# Side-chain swaps in a nanobody against an Aeropyrum ArsR family regulator

The starting design was a nanobody (VHH) of 114 residues, set against an ArsR family transcriptional regulator from Aeropyrum. The structures and binding effects described here all came from computation, and none was measured.

Target sequence: MGSTPDSIAGKEEGIVEEEGVMYVRGYRHIAKVAHALANETRTRIIELLADGPKTLDELSEVLGQSKANISSQIRKLEEIGIVVPRYQPGDRGIRKTVELRARRIVLMLE

Starting nanobody: QVQLQESGGGLVQAGGSLRLSCAASGSISNFDAMGWYRQAPGKQREFVAISEEGEPAYAGSVKGRFTISRDNAKNTVYLQMNSLEPEDTAVYYCNVGDESDNYWGQGTQVTVSA

The two are predicted to dock like this:
């Protein structure tokens, strides 16, 4: 386990990402993060993103699920900050890719 | 469903300015990134500008002359076009996209006379 950020070490509630580790303190934040992870599709998405950024088309293809469903699941992961969207111009308009912001999650139960 | 309505096009002399607007309605998630493309007669549609949470980006040919901005309260994206050149003549399209669908407006004509 690497060093804990100062704000978390001071027992301040919240979610803090540092060097690919997401530190979570406070019952509301812990519950929110745990809820976002309590889904097999979302944990499979996280696993796939560990290899690098993916488009929703790529995730939809691998997981065999609709792009609409994948988009909905990605949004829930974005809400807790474990994935980050990227937008770039393409030949057919704007395209979205997502990438993993953290590879480890530490729940500070106190 | 997302619906896009462009406005602000018209005829302007070279060196002039125009401000394009694109009002969007529908799901708020479709406004994460909005942008402008344009299509000149006989050419393929090309990228102009994109606005998202990070820094905006521009096609090289318009950088420094065009500015994209956003009013989230009105769900509206703008394109301020300064120092217009005849080569900027095109139909300008608003675009909102996700990986599943790209939503396009009807387009607004910009004509720059010498």
């Amino acid at each position: 386990m690497g060093s804990t950020p100062d704000s978390i070490a001071g027992k301040e509630e919240g979610i803090v990402e540092e060097e690919g580790v997401m530190y979570v303190r406070g019952y509301r934040h812990i519950a929110k993060v745990a809820h976002a992870l309590a889904n097999e599709t979302r944990t499979r998405i996280i696993e796939l993103l560990a290899d690098g950024p993916k488009t929703l088309d790529e995730l939809s293809e691998v997981l065999g699920q609709s792009k609409a469903n994948i988009s909905s699941q990605i949004r829930k992961l974005e809400e807790i900050g474990i994935v980050v969207p990227r937008y770039q111009p393409g030949d057919r308009g704007i395209r979205k890719t997502v990438e993993l912001r953290a590879r480890r999650i530490v729940l500070m139960l106190e | 469903q997302v619906q896009l309505q462009e406005s602000g096009g018209g005829l302007v002399q070279a060196g002039g300015s125009l401000r394009l607007s694109c009002a969007a309605s529908g799901s708020i998630s479709n406004f994460d990134a909005m942008g402008w493309y344009r299509q000149a007669p006989g050419k393929q549609r090309e990228f102009v500008a994109i606005s998202e949470e990070g820094e905006p980006a521009y096609a090289g040919s318009v950088k420094g002359r065009f500015t994209i901005s956003r009013d989230n309260a009105k769900n509206t994206v703008y394109l301020q076009m300064n120092s217009l050149e005849p080569e900027d003549t095109a139909v300008y399209y608003c675009n909102v996209g996700d990986e599943s669908d790209n939503y396009w407006g009807q387009g607004t004509q910009v004509t720059v006379s010498a």

Residues are numbered sequentially along each chain, without an antibody numbering scheme. The nanobody sat on two target strands and the loop between them, from Y87 to K96. Its D32 hydrogen-bonded to target Y87, and its A33, I50 and E52 packed against the same ring, with A33 and I50 also touching target I94. From the framework, F47 met target P89, W104 met target G93, and Y37 hydrogen-bonded to the backbone of target G90 and G93. In CDR3, N95 and N102 bonded to the target backbone, while E99 lay against target L56 and K96.

Each mutant was made from the running best and compared with it. All swaps were in the binder.

## N102Q

N102Q, in CDR3, was predicted to bind better and became the running best. Asparagine had hydrogen-bonded to the backbone of target R92 and I94. Glutamine kept the I94 bond and the contact with target G93, and packed against R92. Nearby, binder D98 gained a salt bridge to target K67 and a backbone pairing with target K96, and the backbone of binder S100 bonded to target D57. The longer amide may have let CDR3 settle more favorably.

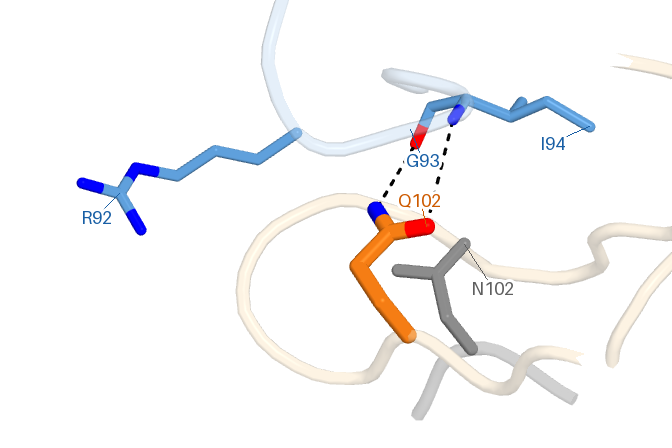
N102Q beside target R92, G93 and I94, with the old side chain gray, the new one orange and target residues blue. Throughout, dashed lines are the polar contacts of just the one model drawn; the text goes by what most predictions agree on, which may be fewer bonds.

## N30D + A33W + N95T + G97F

N30D + A33W + N95T + G97F scored far below the running best. No reliable pose emerged, so the new contacts were unknown. Binder N30 had hydrogen-bonded to target R75, and binder A33, N95 and G97 had all lain at target I94. Two large aromatic rings may have overcrowded that spot, though no swap was tested alone.

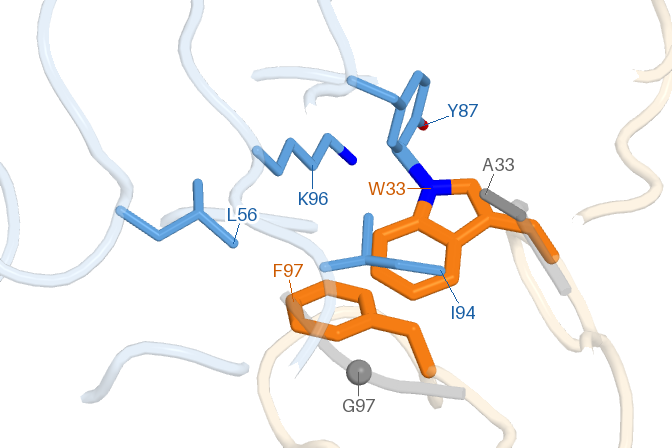
A33W and G97F with target L56, Y87, I94 and K96.

## S100L

S100L was expected to hurt binding. This CDR3 serine had hydrogen-bonded to target D57 and K67, whereas leucine, lacking a hydroxyl, made only a backbone bond to K67. Binder D98 also lost its salt bridge and backbone pairing. In this setting the serine probably supported a wider polar network.

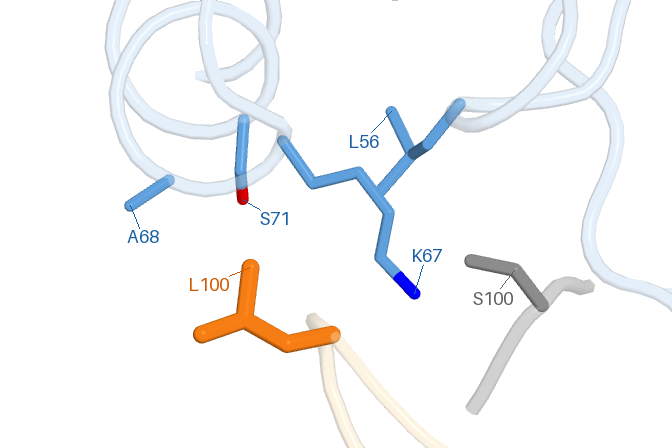
S100L near target L56, K67, A68 and S71, with the old binder overlaid on the new pose.

## D101G

D101G was predicted to bind worse. The CDR3 aspartate had formed a salt bridge with target K67, and glycine made no lasting contact. Binder D98 again lost both its links, and binder A33 left target I94. New contacts between binder E99 and target S71 apparently did not compensate.

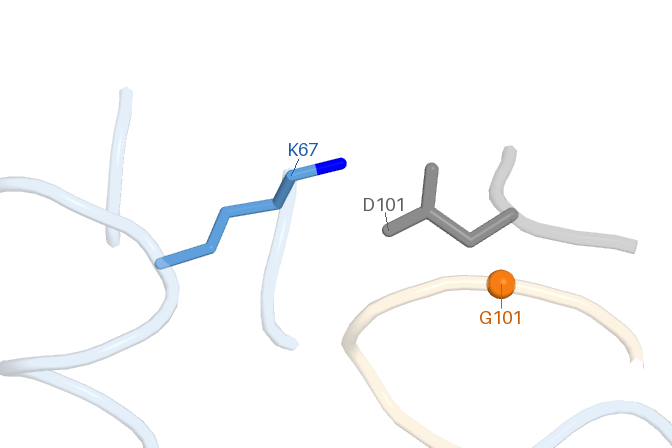
D101G beside target K67.

## Q102S

Q102S was expected to reduce affinity. Glutamine had packed against target R92 and G93 and bonded to the I94 backbone, but serine held none of these contacts. The backbone bonds of binder D98 to target K96 and binder S100 to target D57 went too. Serine was likely too short to anchor this end of CDR3.

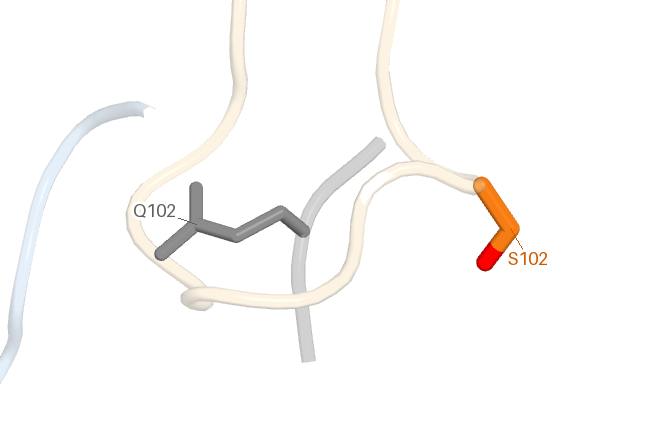
Q102S, with the old binder overlaid on the new pose and no target residue near enough to draw.

## D98F + S100R + D101E + Q102D

D98F + S100R + D101E + Q102D scored below the running best. Binder positions 98 and 101 both lost their salt bridges to target K67, and R100 put a positive charge beside that lysine. Binder E101 lay against target R92, while D102 made no stable contact. CDR1 gained bonds to target R75, but binder D32 left target Y87. Charge repulsion and lost anchors were both plausible causes.

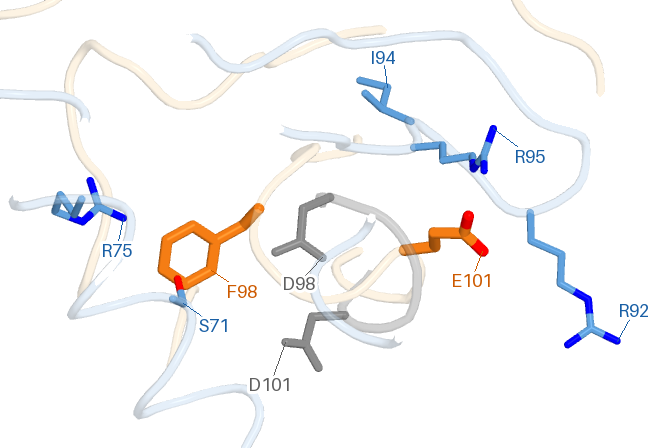
D98F and D101E with target S71, R75, R92, I94 and R95, the old binder overlaid on the new pose.

## E52V + G97A + S100L + D101G

E52V + G97A + S100L + D101G was expected to enhance affinity and became the running best. The pose shifted. In CDR2, V52 packed against target Y87 as glutamate had, but without a charge. Binder A97 reached target Y87 and I94, where glycine had only grazed I94. Binder I50 added contacts with target Q88 and P89, and binder E99 formed a salt bridge with target R75.

The salt bridges to target K67 disappeared, leaving a backbone bond from binder L100. S100L and D101G had each scored lower alone, so their effect seemed to depend on context. The shifted pose may have traded the K67 network for better nonpolar packing and the R75 bridge, but no single swap could take the credit.

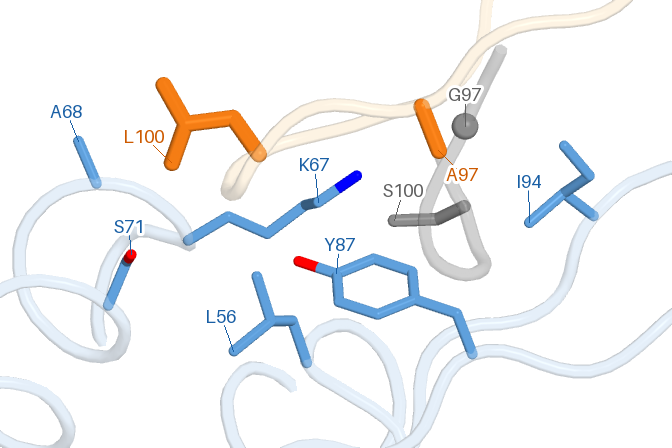
S100L and G97A with target L56, K67, A68, S71, Y87 and I94, the old binder overlaid on the new pose.

## I28V + N30S + L100D + Q102S

I28V + N30S + L100D + Q102S was predicted to bind worse. The two CDR1 positions were off the target before and after. Binder D100 exchanged the backbone bond to target K67 for a salt bridge with target R75. Binder S102 only brushed target I94, where glutamine had bonded to the target R92 backbone and packed against G93. That loss was a likely contributor, given the earlier result for Q102S alone.

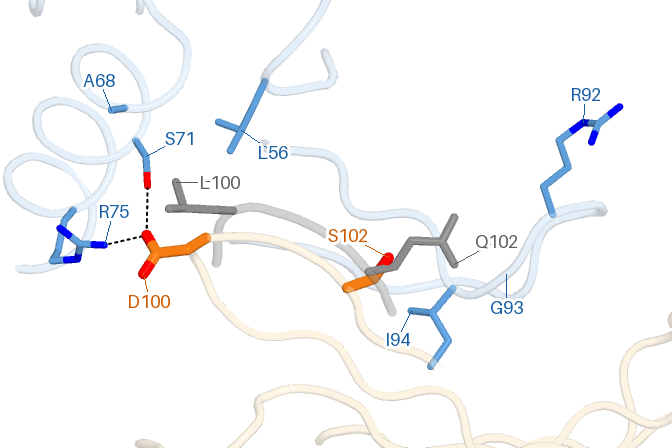
L100D and Q102S with target L56, A68, S71, R75, R92, G93 and I94.

## A57K

A57K scored about level with the running best and was not kept. This CDR2 alanine had made no lasting contact, and lysine only skimmed target Q88, which binder I50 stopped touching. The position seemed peripheral enough to tolerate a long, charged side chain.

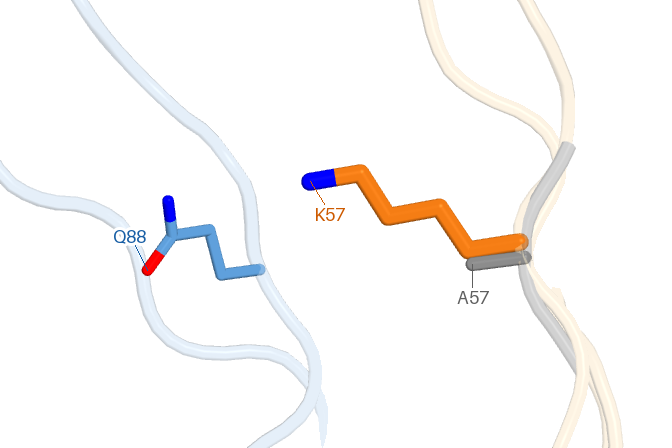
A57K beside target Q88.

## D32G + G35V + I50L + L100D

D32G + G35V + I50L + L100D was expected to hurt binding greatly. Glycine at binder position 32 gave up the hydrogen bond and packing with target Y87. Binder L50 kept target I94 but lost Q88 and P89, and D100 hardly reached target K67. Binder V35 gained packing on I94 while binder N95 and A97 lost theirs, which suggested that the added bulk displaced its neighbors.

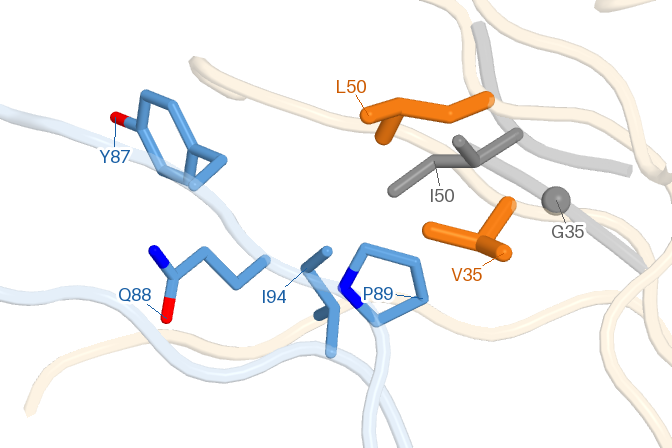
I50L and G35V with target Y87, Q88, P89 and I94.

## E53G

E53G was predicted to leave binding about unchanged, and the running best stayed. Neither residue at this CDR2 position made a lasting target contact. Binder I50 again slipped off target Q88 at no clear cost, so that contact probably mattered little.

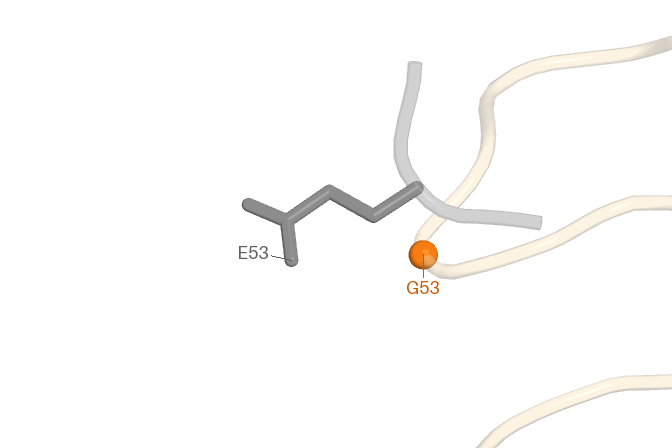
E53G, with no target residue near enough to draw.

## D32F + A33S + I50L + Q102L

D32F + A33S + I50L + Q102L was predicted to bind far worse and gave no dependable pose. Binder D32, A33 and I50 had together covered target Y87, Q88, P89 and I94, and leucine could not make the side-chain hydrogen bonds available to Q102. With so much of the interface altered at once, the cause could not be isolated.

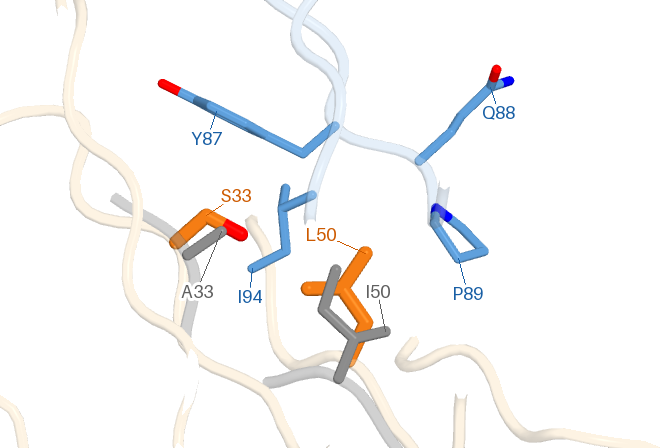
I50L and A33S with target Y87, Q88, P89 and I94.

## A33N + G35L + E99S + L100F

A33N + G35L + E99S + L100F scored far below the running best, and its placement on the target was uncertain. The swaps enlarged two small binder residues beside target I94, removed the charge that had paired with target R75, and put a ring where the binder backbone had met target K67. Crowding or the missing charge could have been responsible.

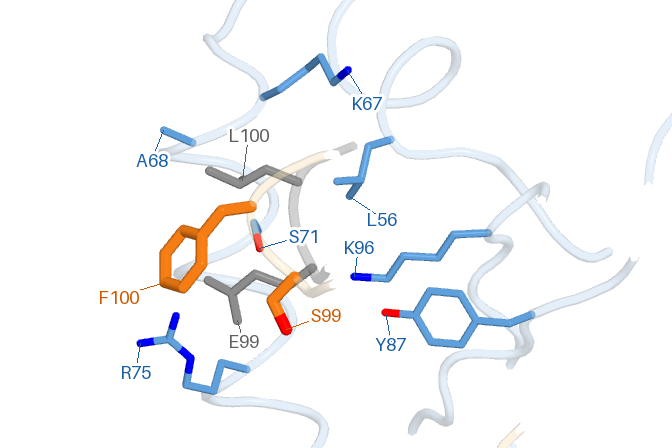
E99S and L100F with target L56, K67, A68, S71, R75, Y87 and K96, the mutant overlaid on the earlier design's pose.

## N30S + G54S + L100S + Q102S

N30S + G54S + L100S + Q102S was expected to reduce affinity. Binder positions 30 and 54 stayed clear of the target. In CDR3, S100 lost the backbone bond to target K67, S102 lost the hold on target R92 and G93, and E99 lost its backbone bond to target K96. Restoring serine at 100 thus did not restore its earlier network in this mutant.

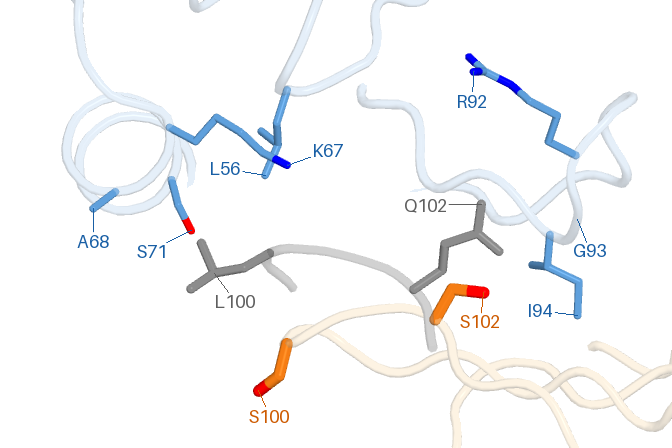
Q102S and L100S with target L56, K67, A68, S71, R92, G93 and I94.

## I28A + N30G + D32P + A57K

I28A + N30G + D32P + A57K scored above the running best and replaced it. Binder P32 kept the packing against target Y87 but gave up aspartate's hydrogen bond. Positions 28 and 30 remained off the target, and K57, neutral when tried alone, grazed target Q88 and P89. The contacts did not explain the gain. Proline may have stiffened CDR1 in a useful shape, but it was never tested separately.

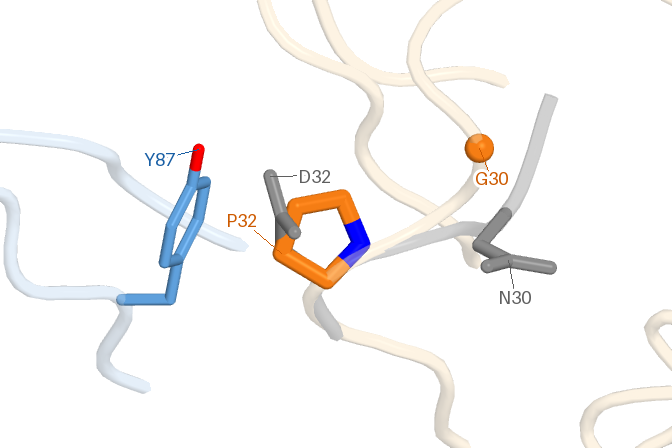
D32P and N30G with target Y87.

## V52L

V52L was expected neither to help nor to hurt appreciably, and valine stayed. Both side chains packed against target Y87, so this CDR2 position appeared to accept either aliphatic shape.

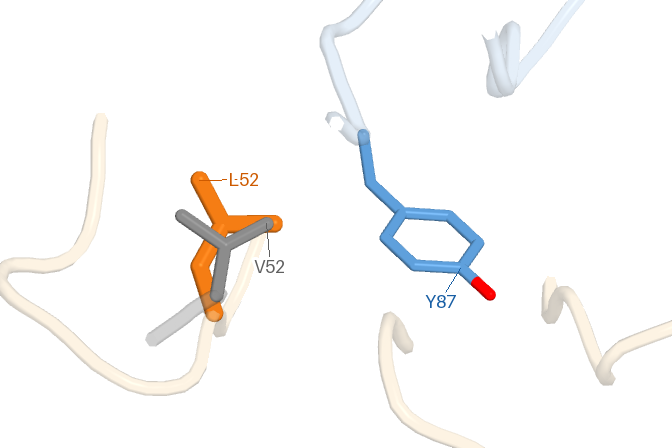
V52L beside target Y87.

## A33P

A33P was predicted to bind much worse. Alanine had touched both target Y87 and I94, whereas proline touched only Y87. Binder P32 and A97 lost Y87, and binder I50 lost target P89, although E99 and Q102 gained contacts elsewhere. Proline adds bulk and constrains the backbone, and either could have upset the close fit at this CDR1 position.

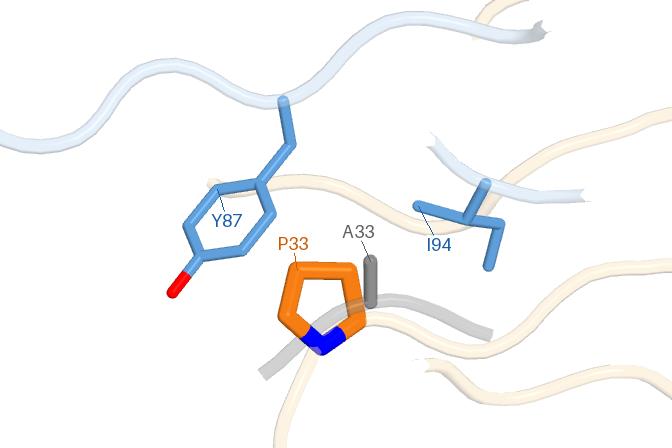
A33P with target Y87 and I94.

## A97G

A97G scored about the same as the running best, which kept its alanine. Removing the methyl group gave up packing against target Y87 and I94, leaving only a faint touch on I94. That visible contact therefore seemed to contribute little in this background.

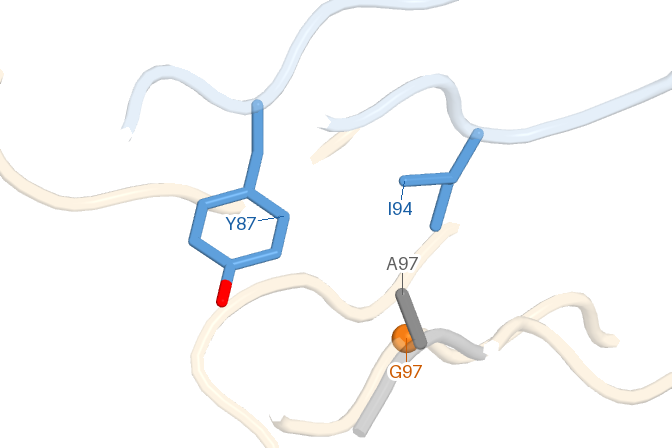
A97G with target Y87 and I94.

## P32F + A33I + E99D + Q102V

P32F + A33I + E99D + Q102V was expected to reduce affinity sharply. Binder F32 and I33 kept their predecessors' packing partners, and D99 kept the salt bridge to target R75. However, binder V52 lost target Y87 and A97 lost target I94, perhaps pushed away by the larger CDR1 residues. Binder V102 packed against I94 but lost the bond to the target R92 backbone. The individual effects could not be separated.

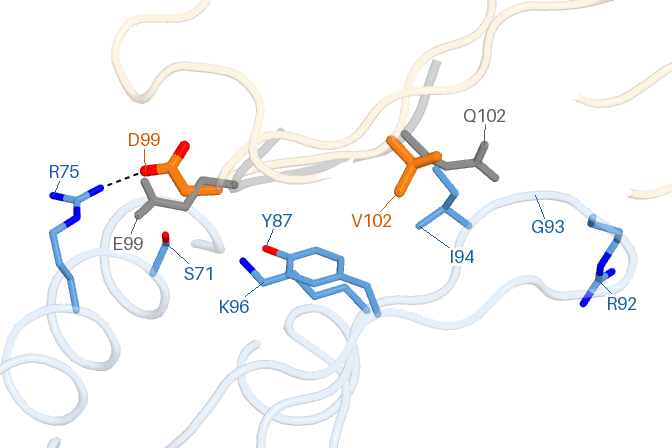
E99D and Q102V with target S71, R75, Y87, R92, G93, I94 and K96.

## The final design and what the target wants

The best design overall carried I28A + N30G + D32P + E52V + A57K + G97A + S100L + D101G + N102Q. It was predicted to bind far better than the start, and its modelled interface was confident.

Final nanobody: QVQLQESGGGLVQAGGSLRLSCAASGSASGFPAMGWYRQAPGKQREFVAISVEGEPKYAGSVKGRFTISRDNAKNTVYLQMNSLEPEDTAVYYCNVADELGQYWGQGTQVTVSA

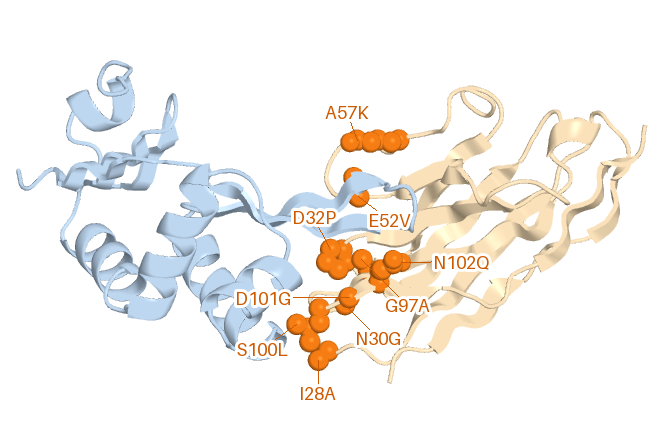
The whole final complex, with the target pale blue, the binder pale orange and side chains that differ from the start as orange spheres.

The predictions favored compact, nonpolar side chains around target Y87, P89 and I94, supplied by binder P32, A33, I50, V52 and A97. Position 52 also accepted leucine, and 97 accepted glycine. Alanine at 33 looked the least replaceable: every mutant that changed it scored far lower, although only proline was tried alone.

Along the target backbone from G90 to I94, the favored partners were hydrogen-bonding side chains: binder Y37, N95 and Q102. Glutamine was preferred to both asparagine and serine at 102. Binder F47 and W104 packed against the same stretch, though neither they nor Y37 were varied. On the helical side, acidic binder E99 engaged target S71 and R75, and the backbone of L100 met target K67. The preferences at 100 and 101 depended on context, while the swaps at 53 and 57 mattered little alone.

The predictions argued against proline at binder position 33 and serine at 102. Less directly, from combined swaps, they also argued against bulk at 33, 35 or 97, leucine at 50, and a positive charge beside target K67.